Student: The target is a universal stress protein from Archangiaceae: MLAQPIRHILVATDFSEYSRRAMQYALSLAERMGASIDLLHVWEPPAHLETEGMVMVSGEPGSEVESSSLAQAGQLLHAWSEHYRSDSVPLRVHLERGPVTDTILRVSNNGYDLVVMGTHGRTGIARLFMGSVAQKVVARATCPVLTVHGMEEEQEAQPAG

The starting design is a 64-residue minibinder: MRLRLFPPGKGEDSEPQLQVFFPGVPPEEHAATTELAKRIWMALAGITEKEFEEYNFVVNIDPE

In silico complex, binder last:
Amino acid sequence: MLAQPIRHILVATDFSEYSRRAMQYALSLAERMGASIDLLHVWEPPAHLETEGMVMVSGEPGSEVESSSLAQAGQLLHAWSEHYRSDSVPLRVHLERGPVTDTILRVSNNGYDLVVMGTHGRTGIARLFMGSVAQKVVARATCPVLTVHGMEEEQEAQPAG
Amino acid sequence: MRLRLFPPGKGEDSEPQLQVFFPGVPPEEHAATTELAKRIWMALAGITEKEFEEYNFVVNIDPE
């Protein structure tokens, strides 16, 4: 079992500044290694809407946001693909819906050599810790996982979820 | 197997710059896995092997 070349990288993004840093590191690595990048966003429906679409209420304010929110996630993912487009690094995008951690793990089994994802820092105790998604992916992944750390002084709380 | 890269003069008491986790690495592959991680770090930091020697590179085999 020799060290394998890095040829296919999966980058998971939630469009945060932390995942933006992860994407930048992944691009730099891919260019030097001659690898491709698949950029994954997992849109997680609210807990009460765990089906494949707008199943409970259509047209309800807030509720109908699920189907338009998924479309907006797709538009953001496309914007990222255009922003990070490169002649030297092949880039594809994948939009999935479902539980974030389980979906990242499932997709990572499709022939990727490395998963890259960001974490975030917390102030207050002088130690940074990974976000719960990154911790769970690291604990269960069957391929290598690179975590890219965020800034420690960032206090901008992410909205729930 | 966890491998962490810290800026020069920093150690486990500080924020690592990068971490990589390799699942299920048998003991006979630890050296090769460490070399892969070093190549990843050099590529990400944009540094030569000589400059890499100034970084603190920590290998943890049994993270708790």
């Amino acid at each position: 079992m020799l060290a394998q070349p890095i040829r296919h990288i999966l980058v998971a993004t939630d469009f945060s500044e932390y995942s933006r840093r992860a994407m930048q590191y992944a691009l730099s690595l891919a260019e030097r290694m001659g690898a491709s990048i698949d950029l994954l966003h997992v849109w997680e429906p609210p807990a009460h809407l765990e089906t494949e679409g707008m199943v409970m209420v259509s047209g309800e304010p807030g509720s109908e946001v699920e189907s338009s929110s998924l479309a907006q996630a797709g538009q953001l993912l496309h914007a990222w693909s255009e922003h990070y487009r490169s002649d030297s690094v092949p880039l594809r995008v994948h939009l999935e819906r479902g539980p974030v951690t389980d979906t990242i793990l499932r997709v990572s089994n499709n022939g990727y050599d490395l998963v890259v994802m960001g974490t975030h820092g917390r102030t207050g105790i002088a130690r940074l810790f990974m976000g719960s998604v990154a911790q769970k992916v690291v604990a269960r992944a069957t391929c290598p996982v690179l975590t890219v750390h965020g800034m420690e002084e960032e206090q901008e709380a992410q909205p729930a979820g | 197997m966890r491998l962490r890269l810290f800026p020069p003069g920093k150690g486990e008491d500080s924020e690592p710059q990068l971490q990589v986790f390799f699942p299920g690495v048998p003991p006979e592959e630890h050296a090769a896995t460490t070399e892969l991680a070093k190549r990843i770090w050099m590529a990400l930091a944009g540094i030569t092997e000589k400059e890499f020697e100034e970084y603190n590179f920590v290998v943890n085999i049994d993270p708790e």

How does it sit on the target?

Tutor: The structures and binding effects we discuss, however plausible, are computed rather than measured. The binder's second strand runs alongside a target strand, with binder Gln19 and Phe21 making backbone hydrogen bonds to target Thr147 and Val145. Binder Glu15 meets target His149 at one end, and binder Pro23 meets target Thr142 and Cys143 at the other. The binder's first helix lays Ile40, Ala43 and Leu44 against the target helix carrying Tyr25, Leu29 and Arg32.

Student: Each round builds on the best design so far. Evaluate L18F+L44A: better binder, worse binder, or equivalent?

Tutor: A far better binder, as predicted, and both mutations carry forward. On the binder strand, Phe18 keeps leucine's contacts with target Tyr25 and Val148 and adds Leu146. On the binder helix, Ala44 gives up target Leu29 but makes a backbone hydrogen bond to Ser28, while binder Ala43 gains both those partners. A smaller side chain may let the helix settle closer, though neither mutation is tested alone.

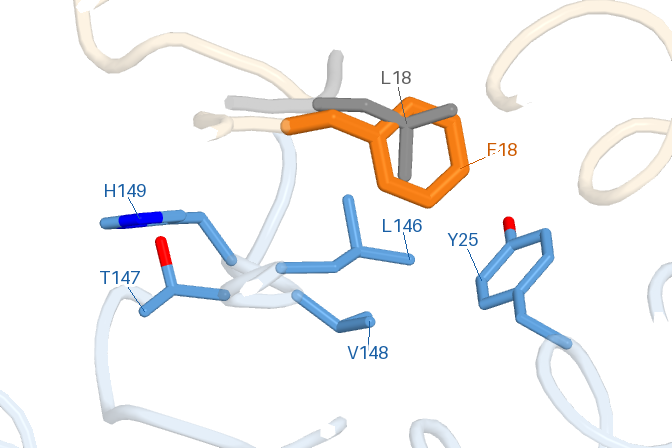
Binder mutation L18F, with the old side chain gray, the new one orange, and target residues including Tyr25, Leu146 and Val148 blue. In every panel, a dashed line is a polar contact in that particular model; the discussion ignores those that don't recur across predictions.

Student: Is this binder improved by Q17A?

Tutor: It appears not; predicted binding hardly changes, so Gln17 stays. Alanine on the binder strand keeps the backbone bond to target His149 and the contact with Met151, and adds a backbone bond to Gly150. Such bonds need no particular side chain, which may explain the tolerance in this design.

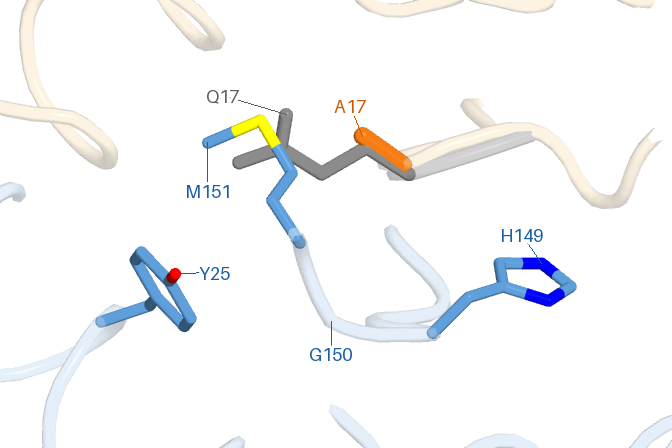
Q17A beside target Tyr25, His149, Gly150 and Met151.

Student: Describe the binding consequence of F18W+A43W.

Tutor: A large predicted decline. Binder Trp18 loses phenylalanine's contact with target Leu146, while binder Trp43 reaches target Met33 as well as Leu29 and Arg32. Either bulky ring might fit poorly, but their effects cannot be separated.

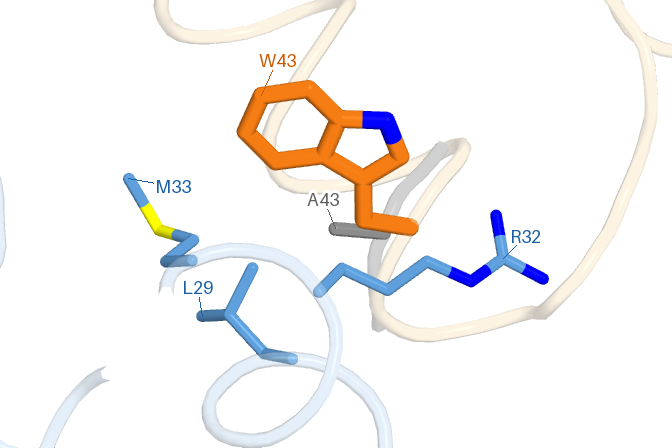
A43W beside target Leu29, Arg32 and Met33.

Student: Is F21M better, worse, or equivalent?

Tutor: Better in the prediction, and it is kept. Like phenylalanine, binder Met21 rests against target Val138 and pairs its backbone with Val145. Elsewhere, binder Ala43 picks up target Met33. A flexible side chain may fit beside target Val138 more easily than a rigid ring.

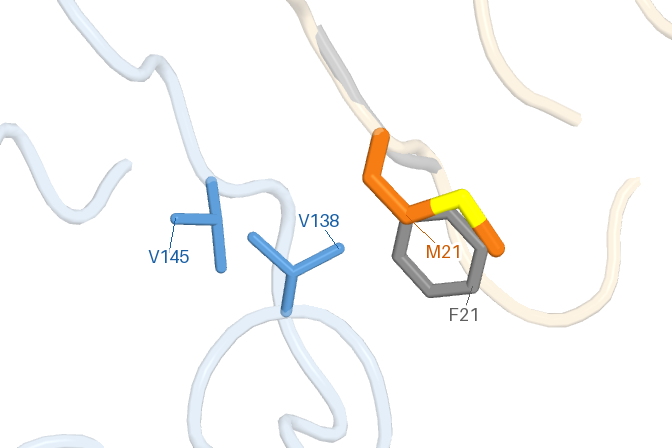
F21M with target Val138 and Val145.

Student: Does P16E improve the binder?

Tutor: It appears not; computed binding is about the same, and proline stays. Either residue in this binder loop touches target His149, so the added charge seems to bring little.

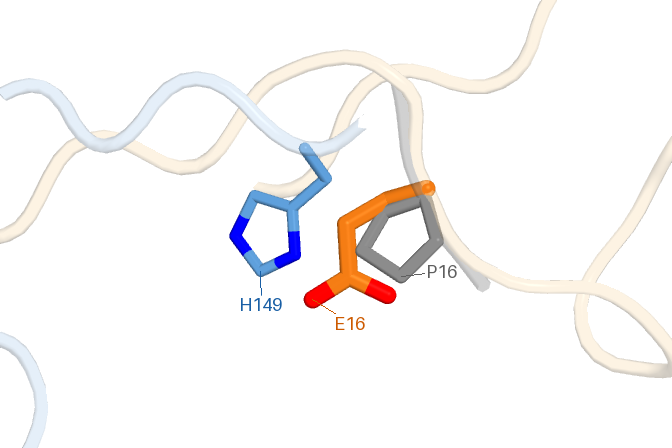
P16E next to target His149.

Student: Sum up the binding consequence of A44M.

Tutor: A predicted decline. Binder Met44 reaches target Leu29 and Leu146 but loses alanine's backbone bond to Ser28, and binder Phe18 loses target Leu146. The longer side chain probably competes for space where the binder's helix and strand meet the target.

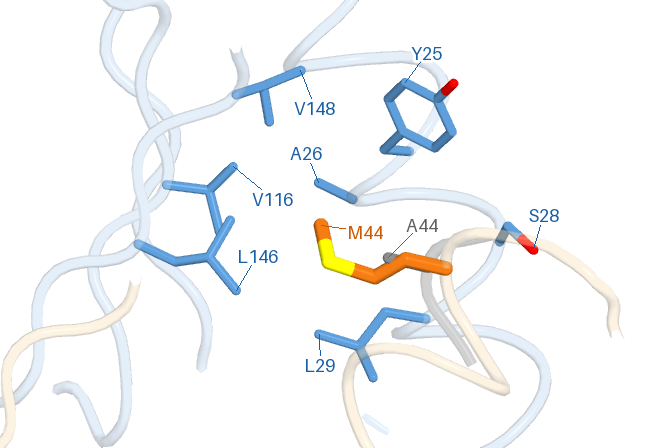
A44M among target residues including Tyr25, Ser28, Leu29 and Leu146.

Student: Evaluate A43L: better, worse, or equivalent?

Tutor: A worse binder, by prediction. Binder Leu43 has the same partners as alanine: target Ser28 through a backbone bond, plus Leu29, Arg32 and Met33. The contacts do not explain the drop, though room between the helices may be limited.

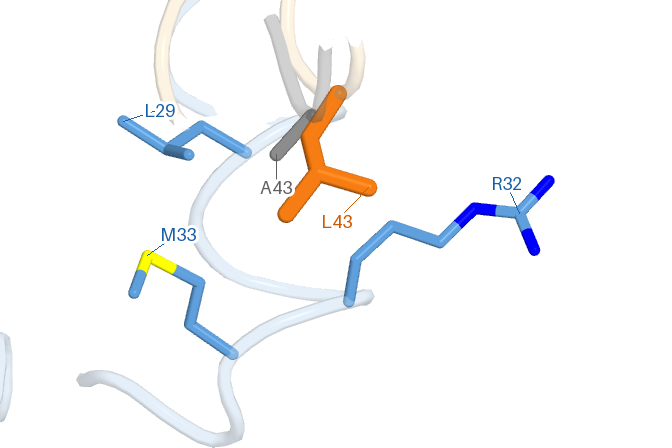
A43L facing target Leu29, Arg32 and Met33.

Student: Is the binder improved by F18Y?

Tutor: It appears not; predicted binding worsens sharply. Binder Tyr18 keeps the contacts with target Tyr25, Leu146 and Val148, and even hydrogen-bonds to Tyr25, while binder Ala43 loses target Met33. Fitting a polar hydroxyl into this largely hydrophobic patch may cost more than the new bond repays.

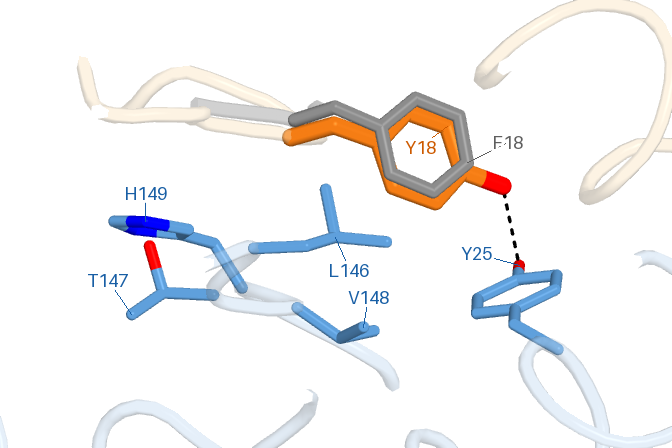
F18Y with target Tyr25 and the strand from Leu146 to His149.

Student: Briefly, what is the binding consequence of A45G?

Tutor: A predicted improvement, and Gly45 joins the best design so far. Alanine at this binder helix position only grazes target Tyr25 and Ser28, and glycine only grazes Tyr25. Glycine usually destabilizes helices, and these faint contacts leave the gain unexplained.

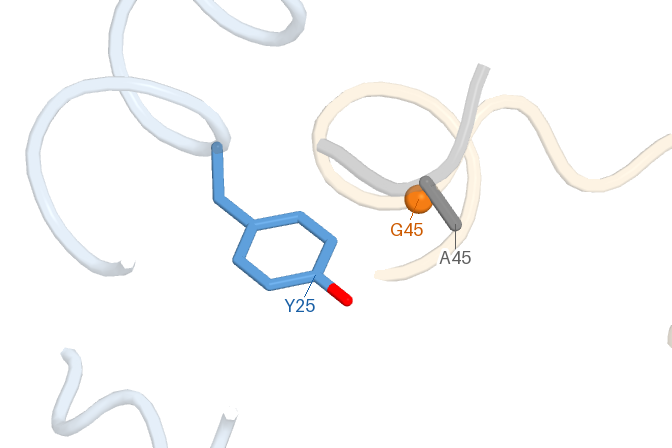
A45G near target Tyr25.

Student: Does Q19N+A43H give a better, worse, or equivalent binder?

Tutor: A far worse one in the prediction. On the binder strand, Asn19 keeps the backbone pairing with target Thr147 and adds hydrogen bonding to it. Binder His43 adds contact with target Met33. Crowding by histidine would agree with the A43L result, but either mutation could be responsible.

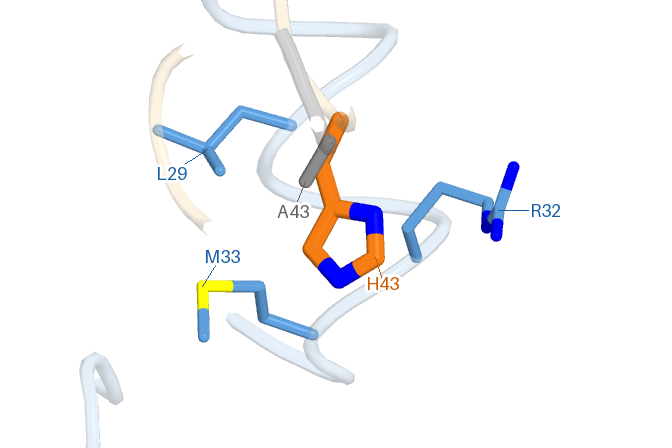
A43H beside target Leu29, Arg32 and Met33.

Student: Is T34I an improvement?

Tutor: It appears not; expected binding stays about level, and Thr34 remains. Neither side chain at this binder helix position makes lasting contact with the target, which probably explains the indifference.

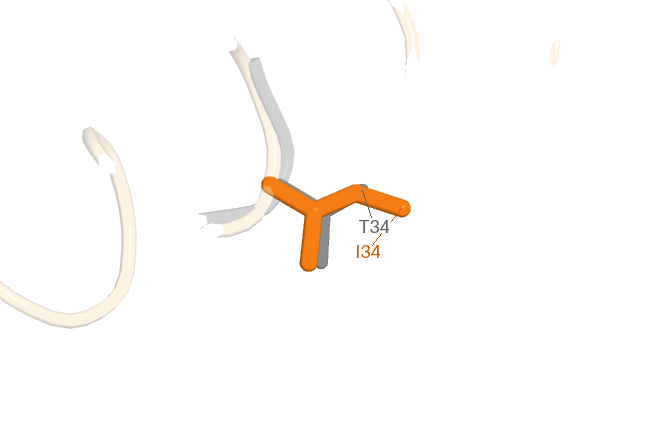
T34I, with no target residue close enough to draw.

Student: Describe the effect of M21Q+E29V.

Tutor: A steep predicted decline. Binder Gln21 retains methionine's contacts with target Val138 and Val145. In the binder helix, Val29 leans on target Leu2, which glutamate only brushes, and binder Ile40 loses target Leu146. That loss may reflect a shifted helix, but I cannot assign it to either mutation.

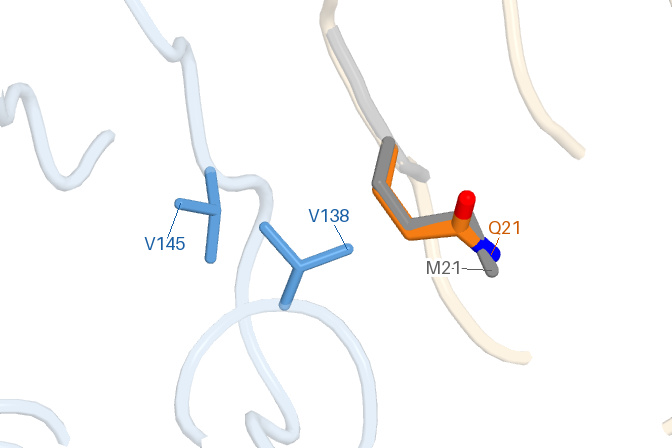
M21Q with target Val138 and Val145.

Student: Evaluate A43D: better binder, worse binder, or equivalent?

Tutor: Far worse, as modelled. Binder Asp43 forms a salt bridge with target Arg32 but loses the backbone bond to Ser28 and the contact with Leu29. Binder Glu15 also stops resting against target His149. The charge pair seems a poor trade for closely fitted helices.

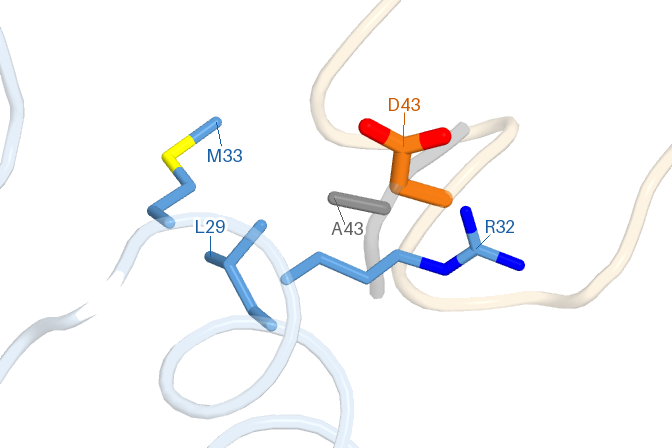
A43D facing target Leu29, Arg32 and Met33.

Student: Is this binder improved by F18L+M21D?

Tutor: It appears so; predicted binding improves, and both mutations carry forward. Binder Leu18 touches target Tyr25, Leu146 and Val148, as phenylalanine does, and binder Asp21 keeps target Val138 and the backbone bond to Val145. What is new is a hydrogen bond from binder Gln17 to target Tyr25. It may help, but neither mutation can take the credit alone.

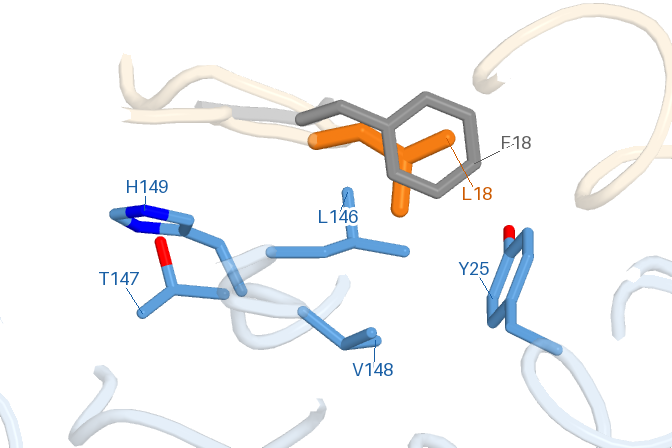
F18L with target Tyr25 and the strand from Leu146 to His149.

Student: Sum up the binding consequence of E15H.

Tutor: A large predicted decline. In its loop, binder Glu15 lies against target His149 and hydrogen-bonds to the backbone of Gly150. With histidine, the binder cannot be placed reliably on the target, so its new contacts are unknown. Glutamate may help anchor this end of the strand.

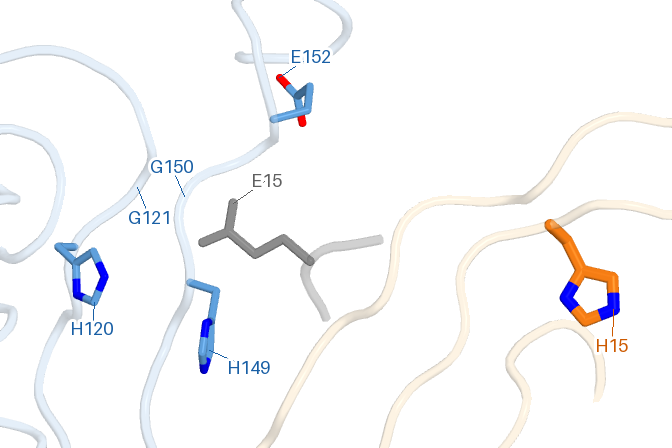
E15H laid onto the earlier design's pose, near target His120, Gly121, His149, Gly150 and Glu152.

Student: Is Q17N better, worse, or equivalent?

Tutor: Far worse in computed binding. Binder Asn17 keeps the backbone pairing with target His149 but loses the hydrogen bond to Tyr25, and binder Ile40 loses target Leu146. Asparagine may be too short to reach. However, alanine is tolerated in an earlier design lacking that bond, so asparagine's poor fit to strands may also matter.

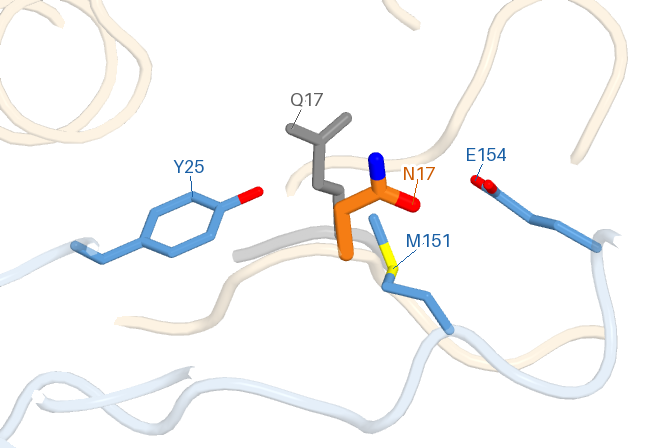
Q17N near target Tyr25, Met151 and Glu154.

Student: Does V20L+A44M improve the binder?

Tutor: It appears not; predicted binding falls a long way. On the binder strand, Leu20 touches target Leu146 as valine does. Binder Met44 again trades the bond to target Ser28 for contacts with Leu29 and Leu146. Binder Leu18 and Ile40 both lose target Leu146, and binder Ala43 loses target Leu29. This resembles the crowding inferred for A44M alone, though V20L may contribute.

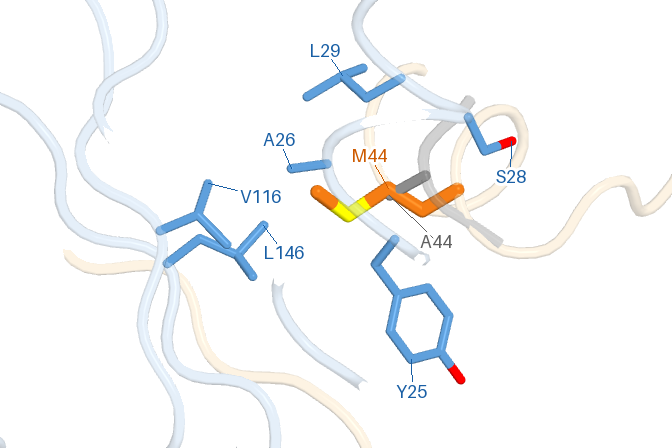
A44M among target residues including Tyr25, Ser28, Leu29 and Leu146.

Student: Which design comes out best overall?

Tutor: The one from the F18L+M21D round: MRLRLFPPGKGEDSEPQLQVDFPGVPPEEHAATTELAKRIWMAAGGITEKEFEEYNFVVNIDPE

With leucine back at position 18, it differs from the start by F21D+L44A+A45G. It is predicted to bind far better than the start, with a confidently modelled interface.

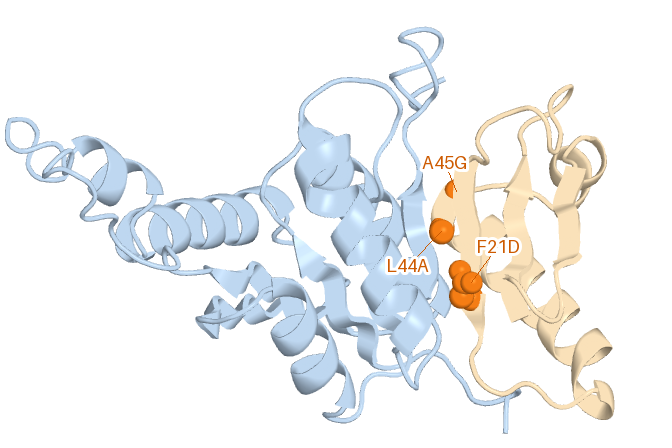
The whole final complex, with the target pale blue, the binder pale orange and the side chains that differ from the start as orange spheres.

Student: What does this target want from a binder?

Tutor: The predictions favor a strand whose positions 17, 19 and 21 pair backbones with target His149, Thr147 and Val145. At one end, they favor binder Glu15 and Gln17, hydrogen-bonded to target Gly150 and Tyr25. Binder position 21 need not be aromatic: methionine beats phenylalanine, and aspartate does well together with Leu18.

In the middle, they favor hydrophobic side chains around target Leu146, supplied by binder Val20, Ile40 and a leucine or phenylalanine at 18. Along the binder helix they favor small residues: Ala43 and Ala44, whose backbones bond to target Ser28, followed by Gly45.

They argue against larger or charged residues at binder position 43, methionine at 44, tyrosine at 18, asparagine at 17 and histidine at 15. An extra hydrogen bond or salt bridge seems to count for less than a close, uncrowded fit.